The surface that the binder covered on this target, sigma-70 region 2 from Eubacteriales, was built mostly from helices, with short loops between and beyond them. It mixed aliphatic and aromatic side chains with charged ones. The binder was a 63-residue minibinder with three helices. All structures and outcomes described here were computed, and no statement about binding was checked by experiment.

Target sequence: MDQAELEALMLAQYDTIYAYCWRHVGQQELARDLTQTTFLRFWQHRDRYRHDGRALNYLYTIAGNLCKDWCKRKKPVALEDLPESRRDPGAPSPDQDTALTVRAALAALPFAQRNALLLYYEQGFTAAEIAAITHTTVPAVRYRLHRAKRRLQELLKEELP

Starting binder sequence: KKKKLEKLKKFADFLIKAYKKGNSNVPFAEFLNYMDKFDDDDDDEEEKEIKKIRRKYFRKFLQ

Here is the predicted structure of the unmutated complex.
């Protein structure tokens, strides 16, 4: 991969990598920094990657590891820290938490669960691609997606049959 | 084939409308369950379109 190919990849993927990082870290400036670091590391290690159709997988492996390392240092604000009560117990706010509740519940998941949901639903990867990105197996990915959806629904207070 | 994708888009649009009207996350939960029916690792053009629809509508729930 040469520099022109990297620039084309950055133009094509910058916004999606940025959105992915932002979903994990919740800070605009940090998400930008992690995105830039993702592309820099991809370039630095480009000789280790097989070209053609795998660049996107490597980008998300790098971005995922960077976000995971950040989340470990900053202990995520999980709803486990608010186990039985809502974060905002019925306060009359003009900023209703319905849309933020989905977004907030996603942010409150353990990293591995949030990551699986983002890669599958927001970024459109298959379970096989996610297994490759996260260095695990397809059955493990499918199980993680299942657990992540159940946890997300619990945080959103949805009762399922 | 084309009818399958049109049915998917119509149902997803209905769920988004219901989500934005109500105070319930039920339409989002229904979206997740419905998209699981299309969890197929085939790389044909139909699966590529389903993945695009899944991504588009998931993002709409997060807006």
């Amino acid at each position: 991969m040469d520099q022109a190919e990297l620039e084309a990849l950055m133009l094509a993927q910058y916004d999606t990598i940025y959105a992915y990082c932002w979903r994990h870290v919740g800070q605009q400036e940090l998400a930008r920094d992690l995105t830039q670091t993702t592309f820099l590391r991809f370039w630095q290690h480009r000789d280790r990657y097989r070209h053609d159709g795998r660049a996107l997988n490597y980008l998300y492996t790098i971005a995922g590891n960077l976000c995971k390392d950040w989340c470990k240092r900053k202990k995520p604000v999980a709803l486990e820290d608010l186990p039985e009560s809502r974060r905002d117990p019925g306060a009359p706010s003009p900023d209703q938490d319905t849309a933020l509740t989905v977004r907030a519940a996603l942010a409150a998941l353990p990293f591995a669960q949030r990551n699986a949901l983002l890669l599958y639903y927001e970024q459109g990867f298959t379970a096989a691609e996610i297994a490759a990105i996260t260095h695990t197996t397809v059955p493990a990915v499918r199980y993680r997606l299942h657990r992540a959806k159940r946890r997300l629904q619990e945080l959103l207070k949805e009762e399922l049959p | 084939k084309k009818k399958k994708l049109e049915k998917l888009k119509k149902f997803a649009d209905f769920l988004i409308k219901a989500y934005k009207k109500g105070n319930s996350n039920v339409p989002f939960a229904e979206f997740l369950n419905y998209m699981d029916k299309f969890d197929d690792d085939d790389d044909d053009e139909e699966e590529k379109e389903i993945k695009k629809i899944r991504r588009k509508y998931f993002r709409k729930f997060l807006q």

The binder faced the target mainly with its second and third helices and the acidic loop between them. Each variant was made from, and compared with, the best design so far, called the parent. Replacements always refer to binder residues.

The first variant, Tyr19→Lys/Asp36→Ser/Gln63→Trp, was expected to be a weaker binder than the starting design. In the parent, Tyr19 lay against target Val102, Asp36 formed a hydrogen bond to target Tyr121 and a salt bridge to Lys149, and Gln63 made a backbone hydrogen bond with target Arg103. The variant could not be placed reliably on the target, and the three replacements could not be judged separately.

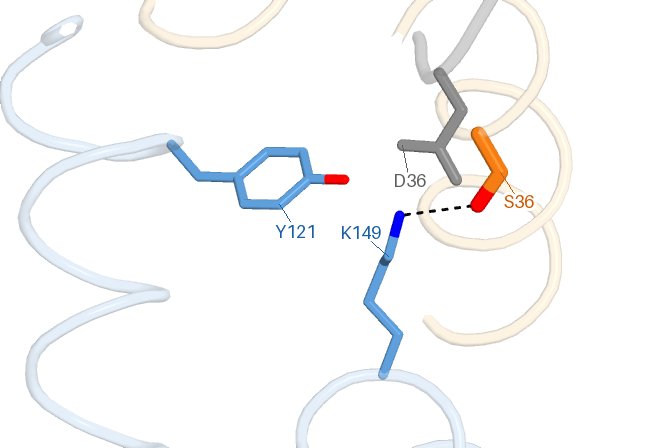
Asp36→Ser near target Tyr121 and Lys149, with the old side chain in gray, the new one in orange and target residues in blue. These views use one predicted model apiece and draw its polar contacts as dashes; the text counts only contacts that most of the models share.

Tyr19→Phe alone was predicted to be harmless. Either ring rested on target Val102, suggesting that this first-helix contact did not need the hydroxyl. The hydrogen bond from binder Asp36 to target Tyr121 disappeared without evident cost. The parent was kept.

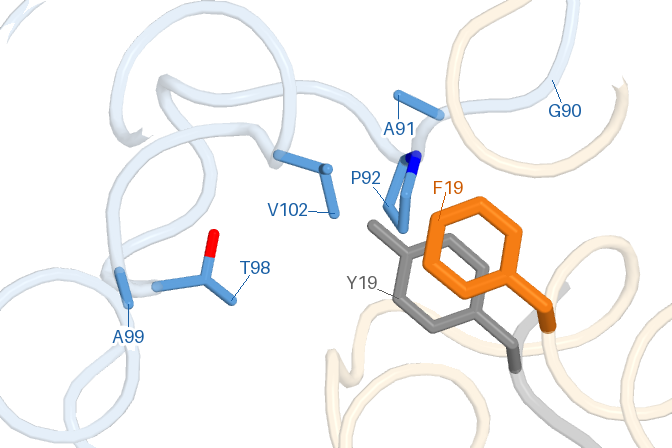
Tyr19→Phe, with target residues including Thr98, Ala99 and Val102.

For Leu32→Met/Arg54→Pro/Phe58→Ser, the predicted effect was strongly negative. All three original side chains had leaned on target Tyr121, and Arg54 had also hydrogen-bonded to target Tyr120. Proline tends to disrupt a helix, and serine cannot cover what a phenyl ring covers. Either could explain why no dependable binding arrangement emerged.

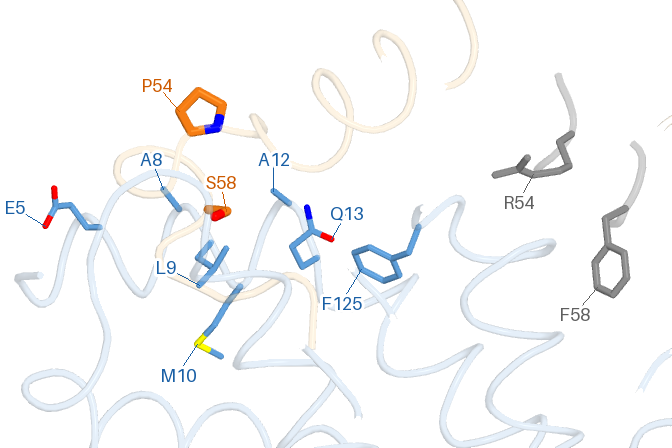
Arg54→Pro/Phe58→Ser, laid onto the parent's pose, with target residues including Leu9, Met10 and Phe125.

Asn25→Phe/Phe28→Leu/Lys51→Asn was predicted to be harmful. Asn25 had sat against target Leu156 and Glu158, Phe28 against Val102, Leu152 and Leu156, and Lys51 against Thr126. The variant's position was too uncertain to interpret, although shortening Phe28 or Lys51 might have left those contacts out of reach.

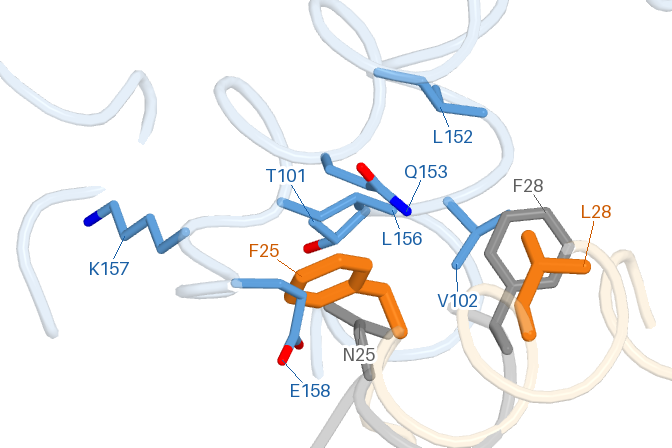
Asn25→Phe/Phe28→Leu, laid onto the parent's pose, with target residues including Val102, Leu152, Leu156 and Glu158.

A much weaker binder was expected from Asn33→Met/Lys51→Tyr/Phe58→Asp. Asn33 had only grazed target Gln153, while Lys51 met Thr126 and Phe58 covered Tyr121 and Glu122. Again the complex was not modelled with confidence. One plausible cause was the exchange of a ring for a carboxylate beside the already negative Glu122.

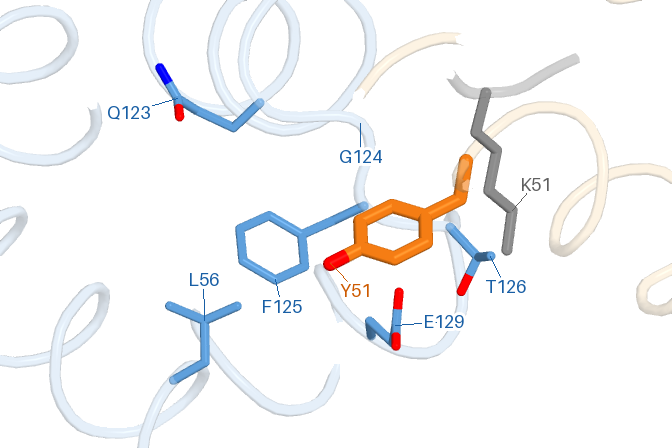
Lys51→Tyr, with target residues including Gln123, Phe125, Thr126 and Glu129.

Ala29→Leu/Asp39→Glu/Lys51→Arg had a strongly positive predicted effect. On the second helix, Ala29 had scarcely reached target Gln153, whereas leucine spread across Gln153, Leu156, Glu158 and Leu160. Arg51 kept the contact with target Thr126, and binder Arg54 gained a hydrogen bond to the backbone of target Phe125. Glu39 lost the aspartate's bonds to target Tyr120 and Arg142. The added nonpolar contact at position 29 offered a likely explanation, but it was never isolated. This variant became the parent, with all three replacements.

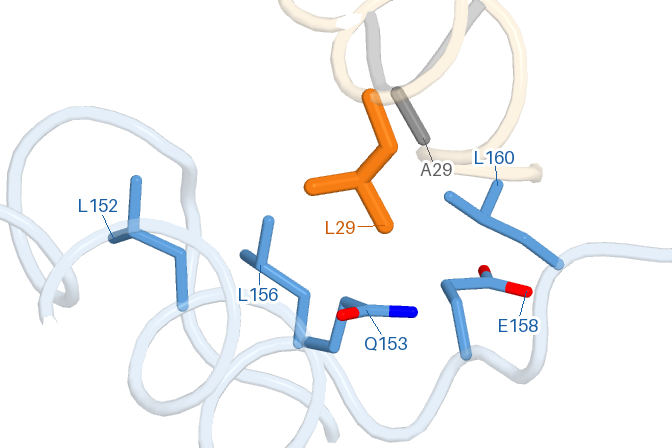
Ala29→Leu, with target Leu152, Gln153, Leu156, Glu158 and Leu160.

Asn25→Trp/Arg51→Asn/Arg54→Glu was expected to bind more weakly than this new parent. Trp25 still met target Leu156, but Asn51 no longer held Thr126. Glu54 gave up the arginine's hydrogen bonds to target Tyr120 and Phe125, bonding instead to Tyr121 and Lys149. The binder shifted, and its Leu32 left target Tyr121. A new salt bridge was apparently not enough to offset these changes.

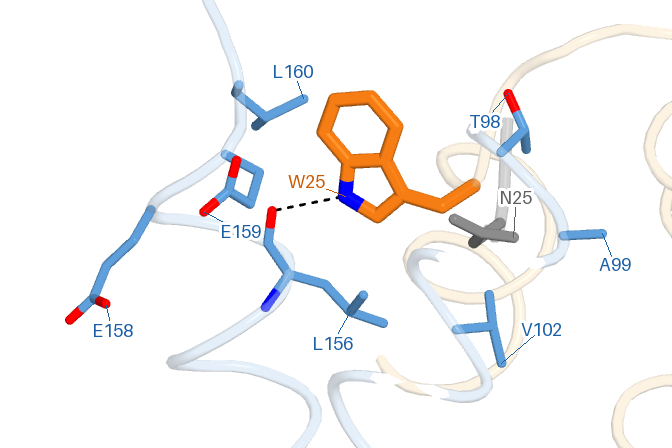
Asn25→Trp, with target residues including Val102, Leu156, Glu159 and Leu160.

On its own, Arg51→Gln had a negative predicted effect. Arginine had reached from the third helix to lie against target Thr126, while glutamine only brushed Gly124 and Thr126. Contacts recovered elsewhere, such as binder Phe28 with target Leu152, did not compensate. Arginine's length or charge therefore seemed useful at this loop.

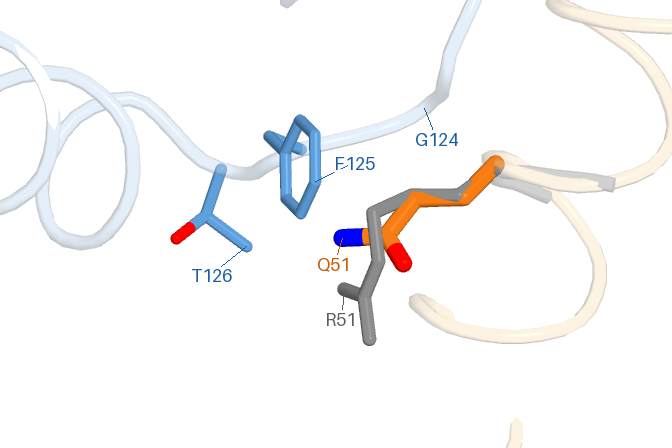
Arg51→Gln beside target Gly124, Phe125 and Thr126.

The single replacement Asp36→Met was predicted to be helpful. Aspartate had made a hydrogen bond to target Tyr121 and a salt bridge to Lys149. Methionine instead settled against Tyr121 and Leu145, and binder Leu29 gained contact with target Leu152. Burying a carboxylate means stripping away its water, so a flexible nonpolar chain probably suited this spot better, even without the polar bonds. Met36 was carried forward.

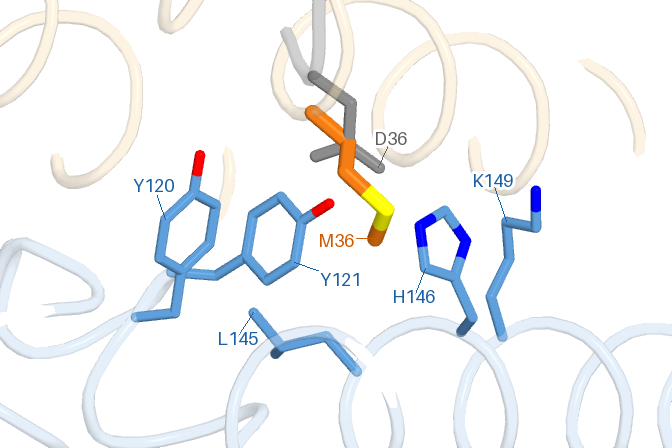
Asp36→Met, with target Tyr120, Tyr121, Leu145, His146 and Lys149.

Tyr19→Arg/Phe31→Met/Arg54→Glu was predicted to be very harmful. Tyr19 had covered target Thr98 and Val102, Phe31 had been marginal to Tyr121, and Arg54 had bonded to Tyr120 and Phe125. No trustworthy complex was obtained. Glutamate cannot donate hydrogen bonds to backbone carbonyls as arginine can, though the charge introduced at position 19 may also have contributed.

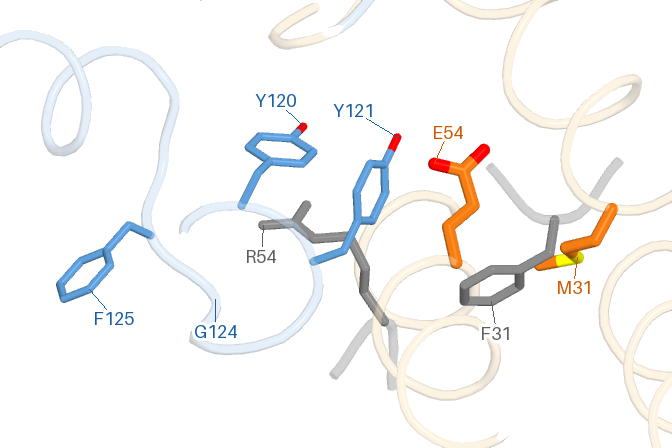
Arg54→Glu/Phe31→Met, with target Tyr120, Tyr121, Gly124 and Phe125.

With Asn25→Ser, the predicted effect was neutral. Serine touched target Leu156 just as asparagine had, so the amide appeared dispensable at the start of the second helix. The parent stayed as it was.

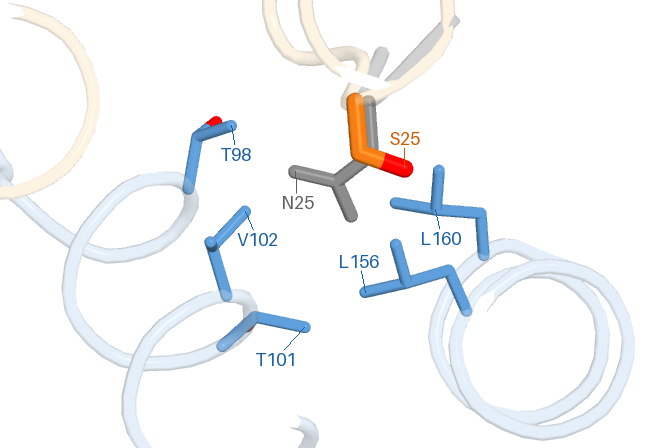
Asn25→Ser, with target residues including Thr98, Val102 and Leu156.

Leu8→Ile/Asn23→Gly/Asn25→Ser was expected to be a stronger binder. Position 8 made no lasting target contact with either side chain. Asn23 had made none either, but Gly23 formed a backbone hydrogen bond with target Thr98, while Ser25 kept Leu156 and added a hydrogen bond to target Glu158. Glycine may have let the binder's loop turn closer to the target. Since Ser25 alone had been neutral, the gain seemed to require at least one of the other replacements. All three passed into the new parent.

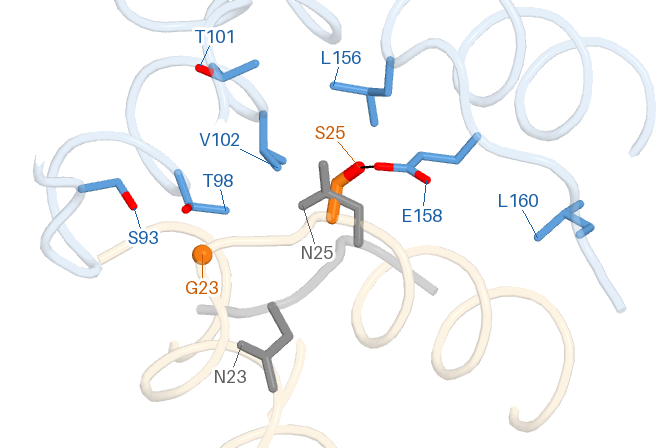
Asn25→Ser/Asn23→Gly, with target residues including Thr98, Leu156 and Glu158.

The predicted effect of Phe28→Tyr/Arg55→Phe/Phe58→Met was sharply negative. Tyr28 still met target Val102. Phe55 lay along target Glu122, Gln123 and Gly124, but lacked the arginine's hydrogen bond to the Glu122 backbone, and Met58 failed to reach target Leu117 as the ring had. Binder Arg59 and Gln63 also lost their hydrogen bonds to the target, suggesting that the end of the third helix had loosened.

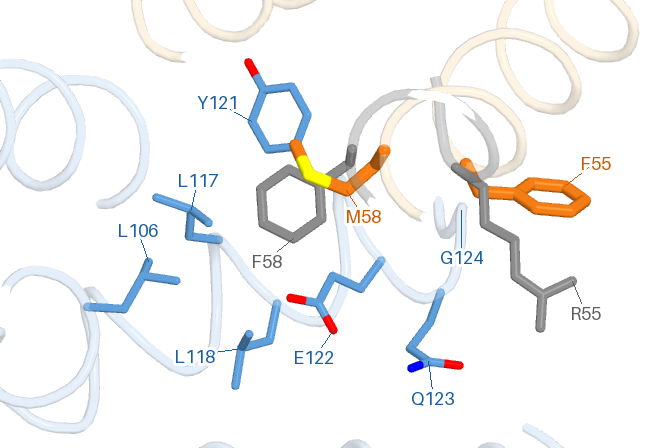
Arg55→Phe/Phe58→Met, with target residues including Leu117, Tyr121, Glu122 and Gln123.

Leu29→Phe/Asp40→Asn/Phe58→Tyr was likewise expected to be a far weaker binder. Phe29 kept most of the leucine's partners but lost target Leu160, and Tyr58 lost target Leu117. In the acidic loop, Asp40 had rested on target Thr126, hydrogen-bonded to the Ala127 backbone and paired with Arg142; neutral Asn40 merely skimmed Thr126. Each replacement was chemically modest, yet each gave up contacts, so no single cause stood out.

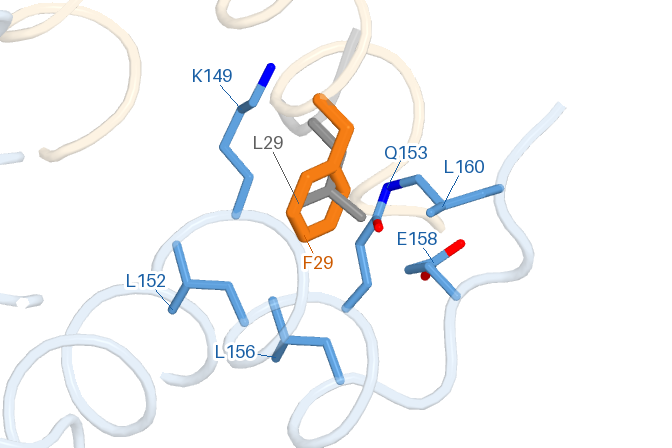
Leu29→Phe, with target residues including Leu152, Gln153, Leu156 and Leu160.

Phe28→Tyr/Leu29→Glu/Phe31→Val carried a large negative predicted effect. Phe28 had touched target Val102, Leu29 had nestled among Leu152, Leu156 and Leu160, and Phe31 had only just reached Tyr121. The variant found no reliable placement. A negative charge among leucines and beside target Glu158 was a reasonable suspect, although the other replacements could have disturbed the binder's own packing.

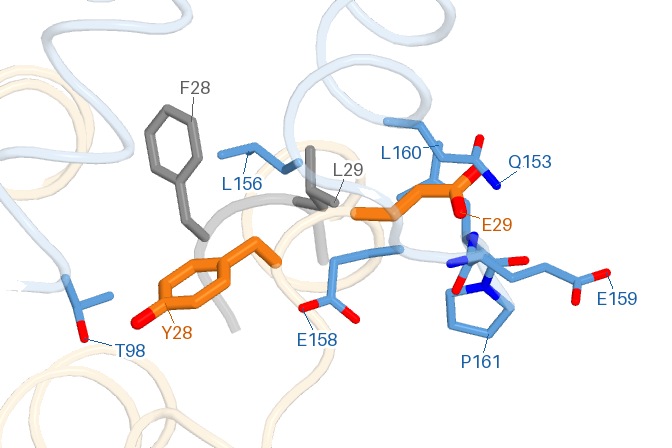
Leu29→Glu/Phe28→Tyr, laid onto the parent's pose, with target residues including Gln153, Leu156, Glu158 and Leu160.

Leu5→Ile/Tyr19→Phe/Glu30→Gln was predicted to be harmless. Position 5 stayed clear of the target, and position 30 lost only a glancing contact with target Leu160. Phe19 kept target Thr98 and Val102 and added Ala99, again suggesting that either ring would serve. The salt bridge from binder Asp40 to target Arg142 vanished, so that bond did not look essential by itself. The parent was retained.

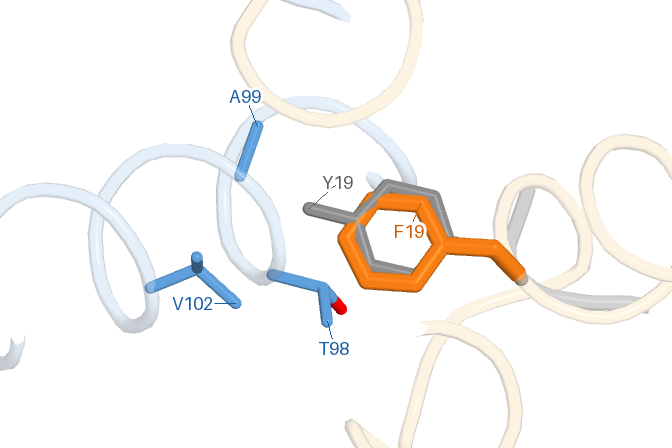
Tyr19→Phe beside target Thr98, Ala99 and Val102.

Lys9→Glu/Val26→Lys/Asn33→Asp left predicted binding about the same. Position 9 lay outside the interface, and Lys26 made only faint contact with target Glu158, which valine had pressed against. Asp33 turned the asparagine's hydrogen bond to target Lys149 into a salt bridge. Binder Ser24 and Ser25 gained contacts with target Glu158, while Gln63 lost its bond to target Arg103. Gains and losses may have cancelled, and the replacements were not adopted.

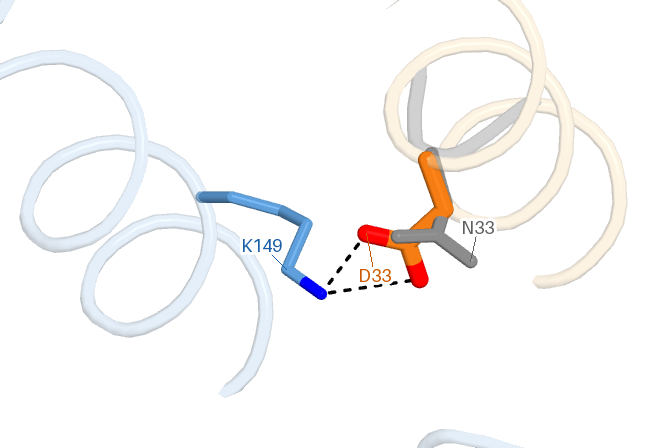
Asn33→Asp beside target Lys149.

Leu29→Ile/Arg54→Tyr/Leu62→Phe was predicted to be severely harmful. Ile29, branched closer to the backbone than leucine, no longer reached target Glu158 or Leu160. Tyr54 still lay on target Tyr120 and Tyr121 but made none of the arginine's hydrogen bonds. Phe62 preserved the leucine's contacts with target Arg23, Val102, Arg103 and Leu106, although binder Gln63 lost its bond to Arg103. The contacts thus pointed more toward positions 29 and 54, without clearing position 62.

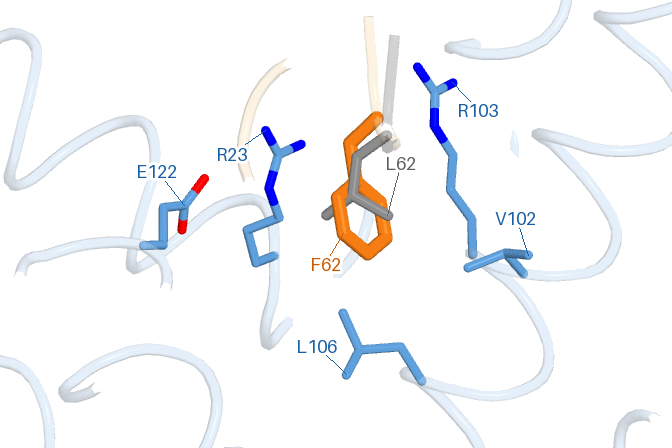
Leu62→Phe, with target Arg23, Val102, Arg103, Leu106 and Glu122.

Val26→Lys alone had no appreciable predicted effect. Valine's contact with target Glu158 was lost, and lysine formed no lasting replacement despite its opposite charge. Binder Arg55 gained contact with target Gln123. Position 26 appeared to be a tolerant edge site, and the parent was unchanged.

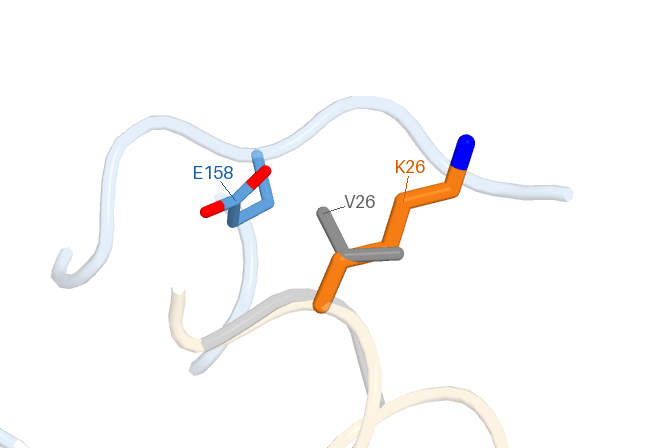
Val26→Lys beside target Glu158.

The best design overall was therefore the one reached with Leu8→Ile/Asn23→Gly/Asn25→Ser, which also inherited Ala29→Leu, Asp36→Met, Asp39→Glu and Lys51→Arg. Its interface was modelled confidently, and it was expected to be a much stronger binder than the starting design.

Final binder sequence: KKKKLEKIKKFADFLIKAYKKGGSSVPFLEFLNYMMKFEDDDDDEEEKEIRKIRRKYFRKFLQ

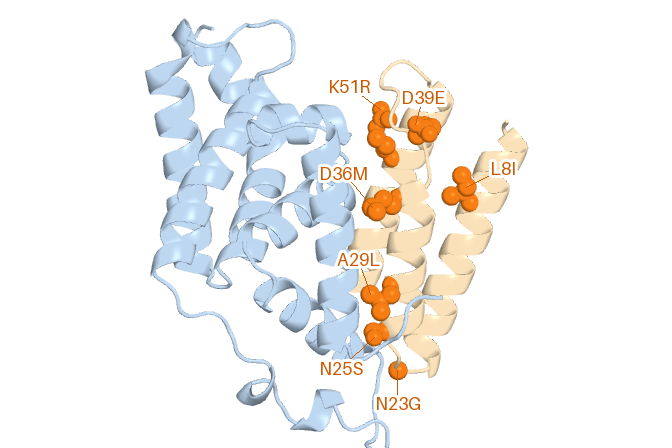
The whole final complex, with the target in pale blue, the binder in pale orange and the side chains that differ from the start as orange spheres.

Taken together, the predictions favored a binder with well-fitted nonpolar side chains along its second helix: Leu29 among target Leu152, Leu156 and Leu160, Met36 against target Leu145, and Phe28 and Leu32 on target Val102 and Tyr121, respectively. On the third helix they favored Arg51 reaching target Thr126, Arg54 bonding to target Tyr120 and Phe125, and Phe58 spanning target Leu117, Tyr121 and Glu122. The best design also set Leu62 against target Val102 and Leu106, and used Gly23 and Asp40 for polar contacts from its loops. Position 19 accepted tyrosine or phenylalanine, position 25 asparagine or serine, and position 26 valine or lysine.

The predictions argued against glutamine at binder position 51 and against keeping aspartate at 36, both tested singly. Less directly, since these came only in combinations, they disfavored losing Arg54, Phe28 or Phe58, or exchanging Leu29 even for another hydrophobic residue. Salt bridges were an unreliable guide: on this surface, the favored designs combined close nonpolar fit with hydrogen bonds to the target's backbone.